# Mutating a minibinder against an NAD(P)H-dependent oxidoreductase

The starting design is a 65-residue minibinder that lays two helices against an NAD(P)H-dependent oxidoreductase from Pseudomonadota. Every structure and binding outcome here comes from prediction, not measurement.

Target: MTKLKIAVIVGSTRIGRFAEHPAKWIAELVGQRPDLDVEILDLLDYPMHFFGEARATTAESDSAERWKKKLREFDGFIFTVAEYNHAPTAVLKNAIDLGEFIQKPVGFVGYGGVGGARAVEQLRLIFVEMNAASVKTGVHIAFSEYLAVLKEGKSLGDYAHLNEAAKNLLDQITWWGNALKAARSVVTSA

Starting binder: GRFKPGVNSLPENEEILDELIAEWKVIDAAFKADPGDRAIERQLDEVENDIMMAFDEIDLQKKAQ

A model of the two together, with the target as the first chain:
């Protein structure tokens, strides 16, 4: 059977230690599934102009084209989502505006305030506009767990409830991913 | 929030981070005791944002060494 190609998107342009933790953790779990392939896409590698900018440099415009073209290779997406001030990061919102996610599932690994839950709910509405299917389940990393990883050397995999949430997220990404891939493959009669 | 990225040295940011975590413990306990208080919730959001920004800045500074 053809594997689904899943992108894990690092939703920060900082070379922050924490942003790498959820991305590597969820990508490892994706890679353990025999029906999924995974690639990490780091926004740091795609320095893009602001959406709608009339004076983008050639380098920024080229990066935005690379970003959009790269996204087309995937059957589904999992975003790491830092919550600042009730919302996702500006860089992540901009990457979504410049991207393409049409008729594919999206899922979230949130962290920050209330486990990133408020930022994730805003992204669900945004992805409706992008014609993507936001899956119901998500992973929400509590702030105490965030601190334990960074101050106490814990790994996210040490938390059974996070592993269970990730399993449920990947189950839904897989189900929606296969359904939507099949739908995209239907040839209309002419 | 009070954390300003790009302003302080690595040792200063490490000290600021420790202060912020100490504040977080007090505010988090207050929130758990009264989770309906919107002022406490806002204080918790603010200190958590500051902590996250401080960790990111410290990591960047360490990698620049």
């Amino acid at each position: 059977m053809t594997k689904l190609k899943i992108a894990v998107i690092v939703g920060s342009t900082r070379i922050g230690r924490f942003a790498e933790h959820p991305a590597k953790w969820i990508a490892e779990l994706v890679g353990q599934r025999p029906d999924l392939d995974v690639e990490i896409l780091d926004l740091l590698d795609y320095p893009m102009h602001f959406f709608g900018e009339a004076r983008a440099t050639t380098a920024e415009s080229d990066s935005a084209e690379r970003w959009k073209k790269k996204l087309r290779e995937f059957d589904g997406f999992i975003f790491t989502v830092a919550e600042y001030n009730h919302a996702p990061t500006a860089v992540l919102k901009n990457a979504i505006d410049l991207g393409e996610f049409i008729q594919k599932p999206v899922g979230f690994v949130g962290y920050g305030g209330v486990g990133g839950a408020r930022a994730v709910e805003q992204l669900r509405l945004i992805f409706v506009e992008m014609n993507a299917a936001s899956v119901k389940t998500g992973v929400h990393i509590a702030f105490s767990e965030y601190l334990a990883v960074l101050k106490e050397g814990k790994s996210l995999g040490d938390y059974a409830h996070l592993n269970e949430a990730a399993k449920n997220l990947l189950d839904q990404i897989t189900w929606w991913g296969n359904a939507l891939k099949a739908a995209r493959s239907v040839v209309t009669s002419a | 929030g009070r954390f300003k990225p790009g302003v302080n040295s690595l040792p200063e940011n490490e000290e600021i981070l420790d202060e912020l975590i100490a504040e977080w413990k007090v505010i988090d306990a207050a929130f758990k005791a009264d989770p309906g208080d919107r002022a406490i919730e806002r204080q918790l959001d603010e200190v958590e944002n500051d902590i996250m920004m401080a960790f990111d800045e410290i990591d960047l500074q360490k990698k620049a060494q």

The binder's Ile21 and Trp24 (helix 1) and Ile51, Met52 and Phe55 (helix 2) gather around the target helix bearing Phe143, Tyr146 and Leu147. Binder carboxylates form the flanking salt bridges: Asp18 to target Lys151, Glu41 and Asp45 to target Arg118, and Asp56 to target Arg14. Each mutant is made from, and compared with, the best design so far, called the parent.

1. Engineered into the parent, Met52Leu + Phe55Ile is predicted to preserve binding. Leu52 keeps target Tyr84, Phe143 and Tyr146 but loses Tyr111 and Gly112. Phe55 lies along target Tyr146, Leu147, Leu150 and Lys151, whereas Ile55 reaches only Leu150. Shorter hydrophobic side chains apparently suffice, but the parent stays.

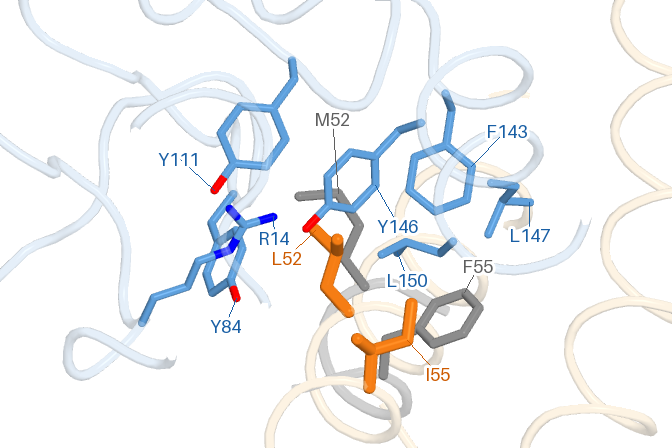
Met52Leu + Phe55Ile, with old side chains gray, new ones orange, and target residues including Tyr84, Phe143 and Leu150 blue. The close-ups each come from a single predicted structure, whose polar contacts are dashed; the description keeps to bonds found in a majority of the models.

2. Ile21Asp likely makes the binder looser in the model. Ile21 rests against target Leu147 and Lys151, and the mutant cannot be placed reliably. Burying a carboxylate against leucine probably costs more than the nearby lysine can repay, and Ile21 is kept.

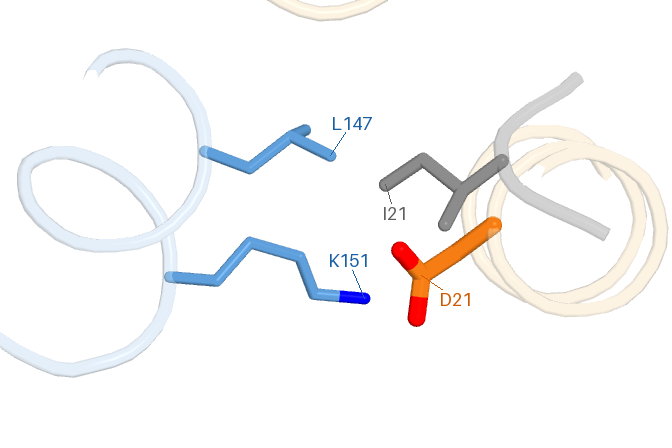
Ile21Asp beside target Leu147 and Lys151.

3. Asp18Gln is expected to make binding neither stronger nor weaker. The neutral amide gives up the salt bridge to target Lys151 and finds no lasting partner. That ion pair seems to contribute little, as is common where water competes for both charges. The parent is unchanged.

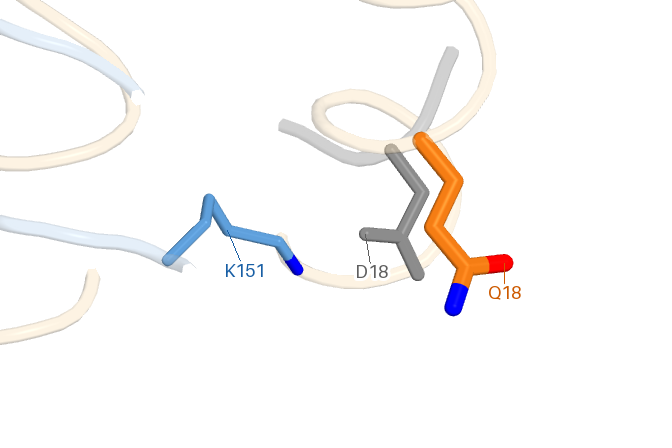
Asp18Gln with target Lys151.

4. The Glu48Trp mutant should, by prediction, bind about as well as the parent. On helix 2, Glu48 touches target Phe143, and the indole extends to Gly113 and Val114 too. However, binder Met52 loses target Tyr111 and Phe143, binder Phe55 loses target Lys151, and binder Asp45 nears the like-charged target Glu83. Gains and losses may cancel, and the mutation is set aside.

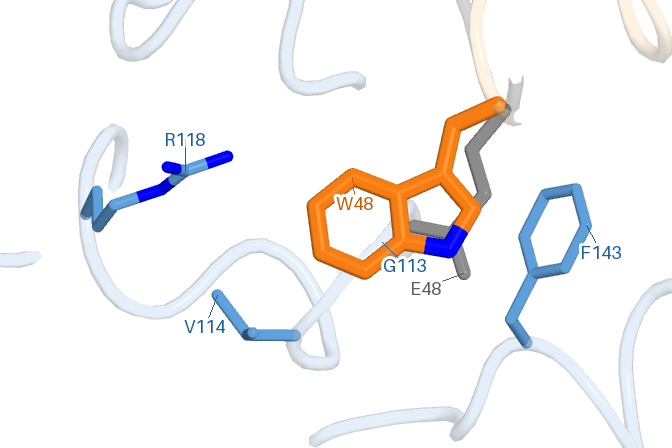
Glu48Trp among target Gly113, Val114, Arg118 and Phe143.

5. Introduced together, Trp24Ile + Lys63Phe loosens predicted binding. In the parent, Trp24 covers target Phe143, Ser144 and Leu147, while Lys63, near the binder's C-terminus, meets target Ile15. The mutant has no dependable docking position and is dropped. Losing the broad indole is a plausible cause, though either mutation could be responsible.

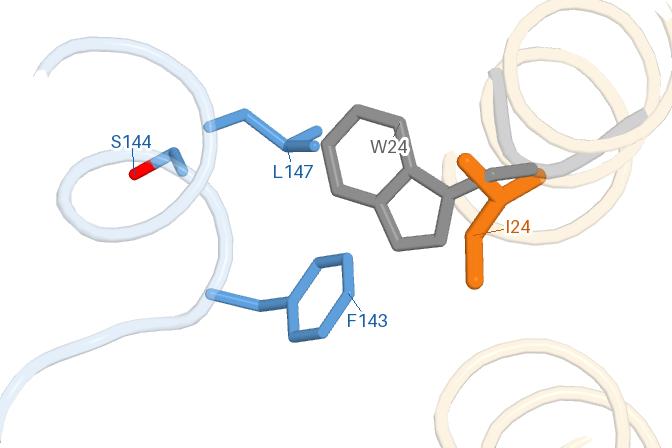
Trp24Ile laid onto the parent's pose, with target Phe143, Ser144 and Leu147.

6. Trp24Val + Asp59Gln likely gives a looser binder, as modelled. It replaces that same indole and the helix 2 aspartate lying against target Gly16, leaving the binding geometry uncertain. Both mutants that shrink Trp24 fare worse, suggesting that this patch prefers a large ring, although neither isolates it. The parent stands.

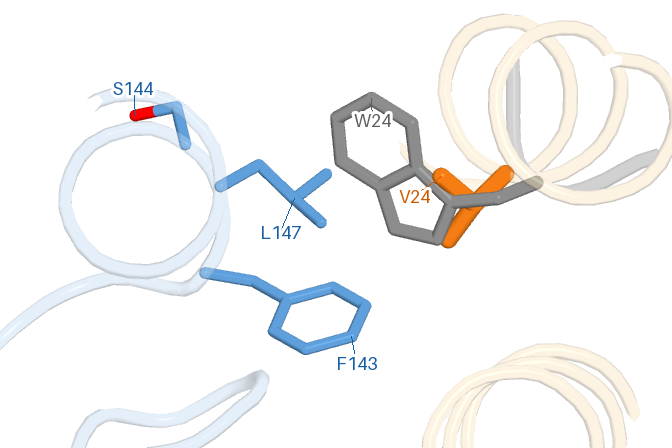
Trp24Val with target Phe143, Ser144 and Leu147.

7. There is reason to expect that Glu48Tyr + Leu60Glu makes binding stronger. Tyr48 keeps target Phe143 and adds Gly112, Gly113 and Tyr146, while Glu60 gives up leucine's glancing contact with target Ile15. Binder Phe31 now meets target Val114, although binder Met52 loses target Tyr111, Phe143 and Tyr146. Removing charge beside an aromatic patch may help, but the mutations cannot be credited separately. This becomes the parent.

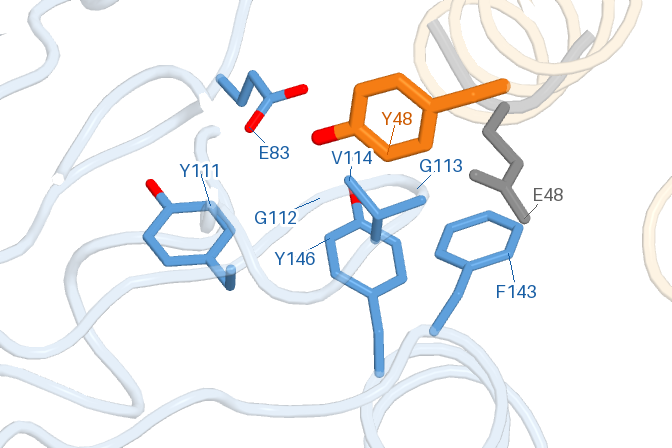
Glu48Tyr among target residues including Gly112, Gly113, Phe143 and Tyr146.

8. The Asp45Glu + Ile51Leu mutant is predicted to bind less tightly than this new parent. Binder Asp45 pairs with target Arg118 close to Glu83, and binder Ile51 leans on target Phe143. Both mutations are conservative, yet no convincing complex emerges to show which matters. Neither is kept.

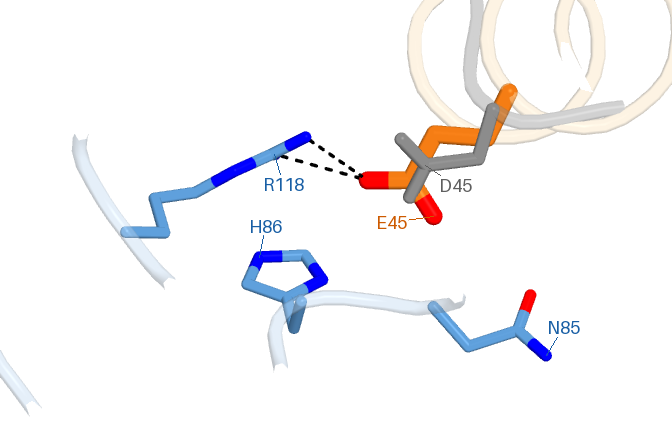
Asp45Glu near target Asn85, His86 and Arg118.

9. Built into the parent, Ile51His weakens computed binding. An aliphatic side chain against target Phe143 becomes a polar imidazole, and the binder's placement turns uncertain. Histidine presumably suits this hydrophobic spot poorly in shape or polarity, and it is discarded.

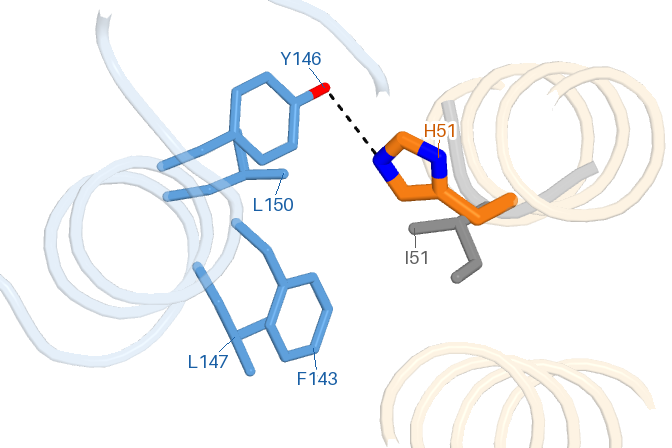
Ile51His with target Phe143, Tyr146, Leu147 and Leu150.

10. Ile51Leu alone likely makes the modelled binder looser, again without a trustworthy pose. Leucine matches isoleucine in size and hydrophobicity, so the fit against target Phe143 appears to depend on isoleucine's β-branched shape. This could account for mutant 8 without implicating Asp45Glu. Ile51 stays.

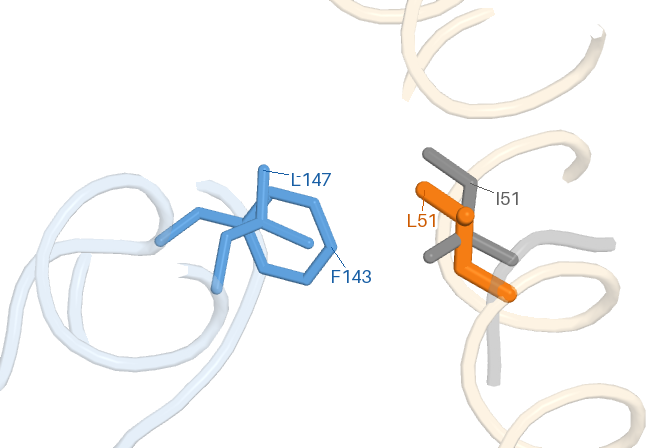
Ile51Leu beside target Phe143 and Leu147.

11. Tyr48Thr is expected to make binding much stronger. Threonine keeps target Gly113 and Phe143 while releasing Gly112 and Tyr146. Binder Met52 recovers target Tyr111 and Phe143, and binder Asn49 settles against target Tyr84, though binder Glu41 loses a hydrogen bond to target His86. A small neutral residue may avoid both glutamate's charge and the crowding of Met52 by tryptophan or tyrosine. Thr48 is carried forward.

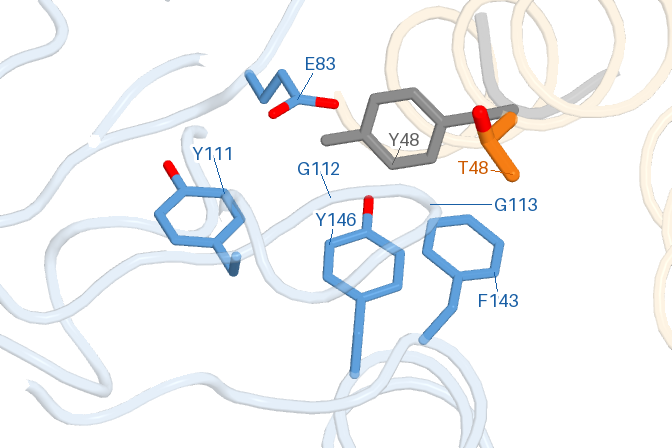
Tyr48Thr among target residues including Tyr111, Gly113 and Phe143.

12. The Arg38Lys mutant should match the parent in predicted affinity. Neither side chain makes a persistent contact with the target, and the positive charge is conserved, so the interface has little reason to respond. The binder keeps Arg38.

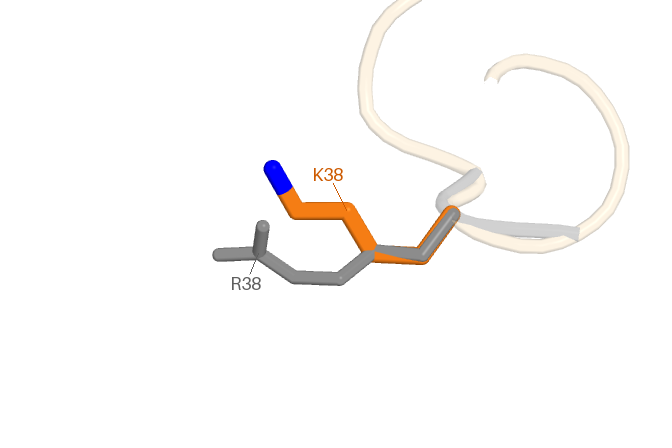
Arg38Lys, with no target residue close enough to draw.

13. Added to the parent, Ile16Leu + Asp59Ala tightens predicted binding. Position 16, on helix 1, has no stable target contact before or after, and Ala59 sits against target Gly16 as aspartate did. Binder Asp45 also no longer lies close to target Glu83. Alanine favors helices and may be cheaper to bury against the loop, but its share is not isolated. Both mutations enter the parent.

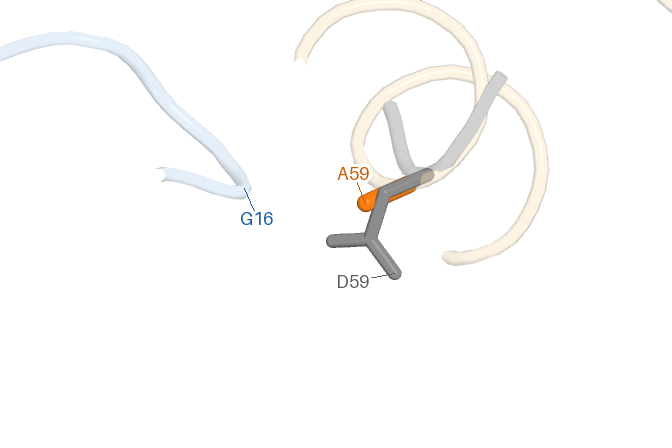
Asp59Ala beside target Gly16.

14. Phe31Asn + Phe55Tyr likely yields a looser binder by computation. On helix 1, Asn31 loses the ring's contact with target Val114. Tyr55 keeps target Leu150 but trades Tyr146, Leu147 and Lys151 for Phe18. Some contacts form elsewhere, but binder Glu41 loses its salt bridge to target Arg118. Added polarity at either hydrophobic site could be the cause, and both phenylalanines stay.

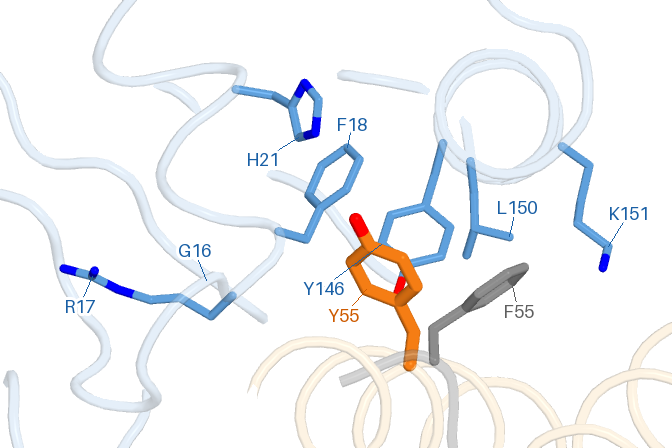
Phe55Tyr with target residues including Phe18, Tyr146, Leu150 and Lys151.

15. There is reason to expect that Glu41Asp + Met52Glu makes binding weaker. Asp41 retains the salt bridge to target Arg118 and adds a hydrogen bond to His86. Glu52 keeps target Phe143 and Tyr146 but loses Tyr84 and Tyr111, while binder Asn49 lets go of target Tyr84 and Asn85. A charge in the aromatic pocket seems the likelier culprit, though it is not tested alone. The pair is dropped.

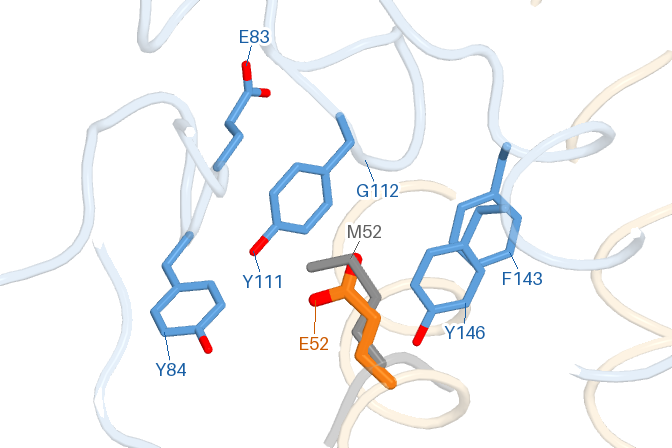
Met52Glu among target residues including Tyr84, Tyr111, Phe143 and Tyr146.

The best design is mutant 13, carrying Ile16Leu + Glu48Thr + Asp59Ala + Leu60Glu. Its interface is confidently modelled, and it is predicted to bind far more tightly than the starting design.

Final binder: GRFKPGVNSLPENEELLDELIAEWKVIDAAFKADPGDRAIERQLDEVTNDIMMAFDEIAEQKKAQ

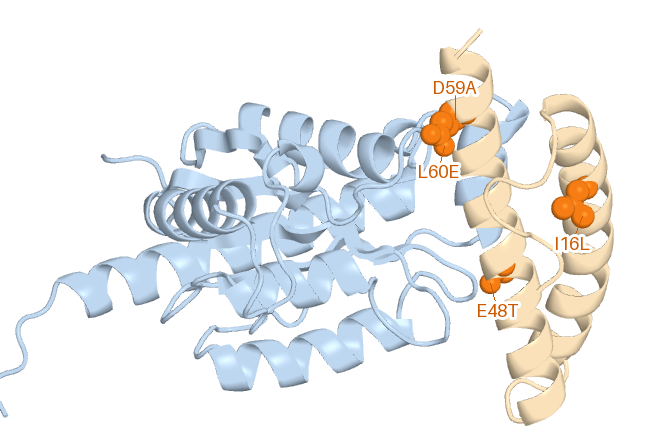
The final complex, with the target pale blue, the binder pale orange and side chains that differ from the start as orange spheres.

The predictions favor a hydrophobic binder face around target Phe143, Tyr146 and Leu147: isoleucine at 21 and 51, probably tryptophan at 24, and nonpolar residues at 52 and 55, where some change of shape is tolerated. The clearest gain comes from small, neutral threonine at binder position 48, which appears to leave room for Met52. Around this core, binder Phe31 covers target Val114, Ala59 meets target Gly16, and Asn49 hydrogen-bonds to target Asn85. Binder carboxylates at 41, 45 and 56 pair with the target's arginines, while the one at 18 seems dispensable. The predictions argue against aspartate at 21 and even leucine at 51 and, less certainly, against charge at 52, a bulky ring at 48, a smaller residue at 24, or making 31 and 55 more polar together.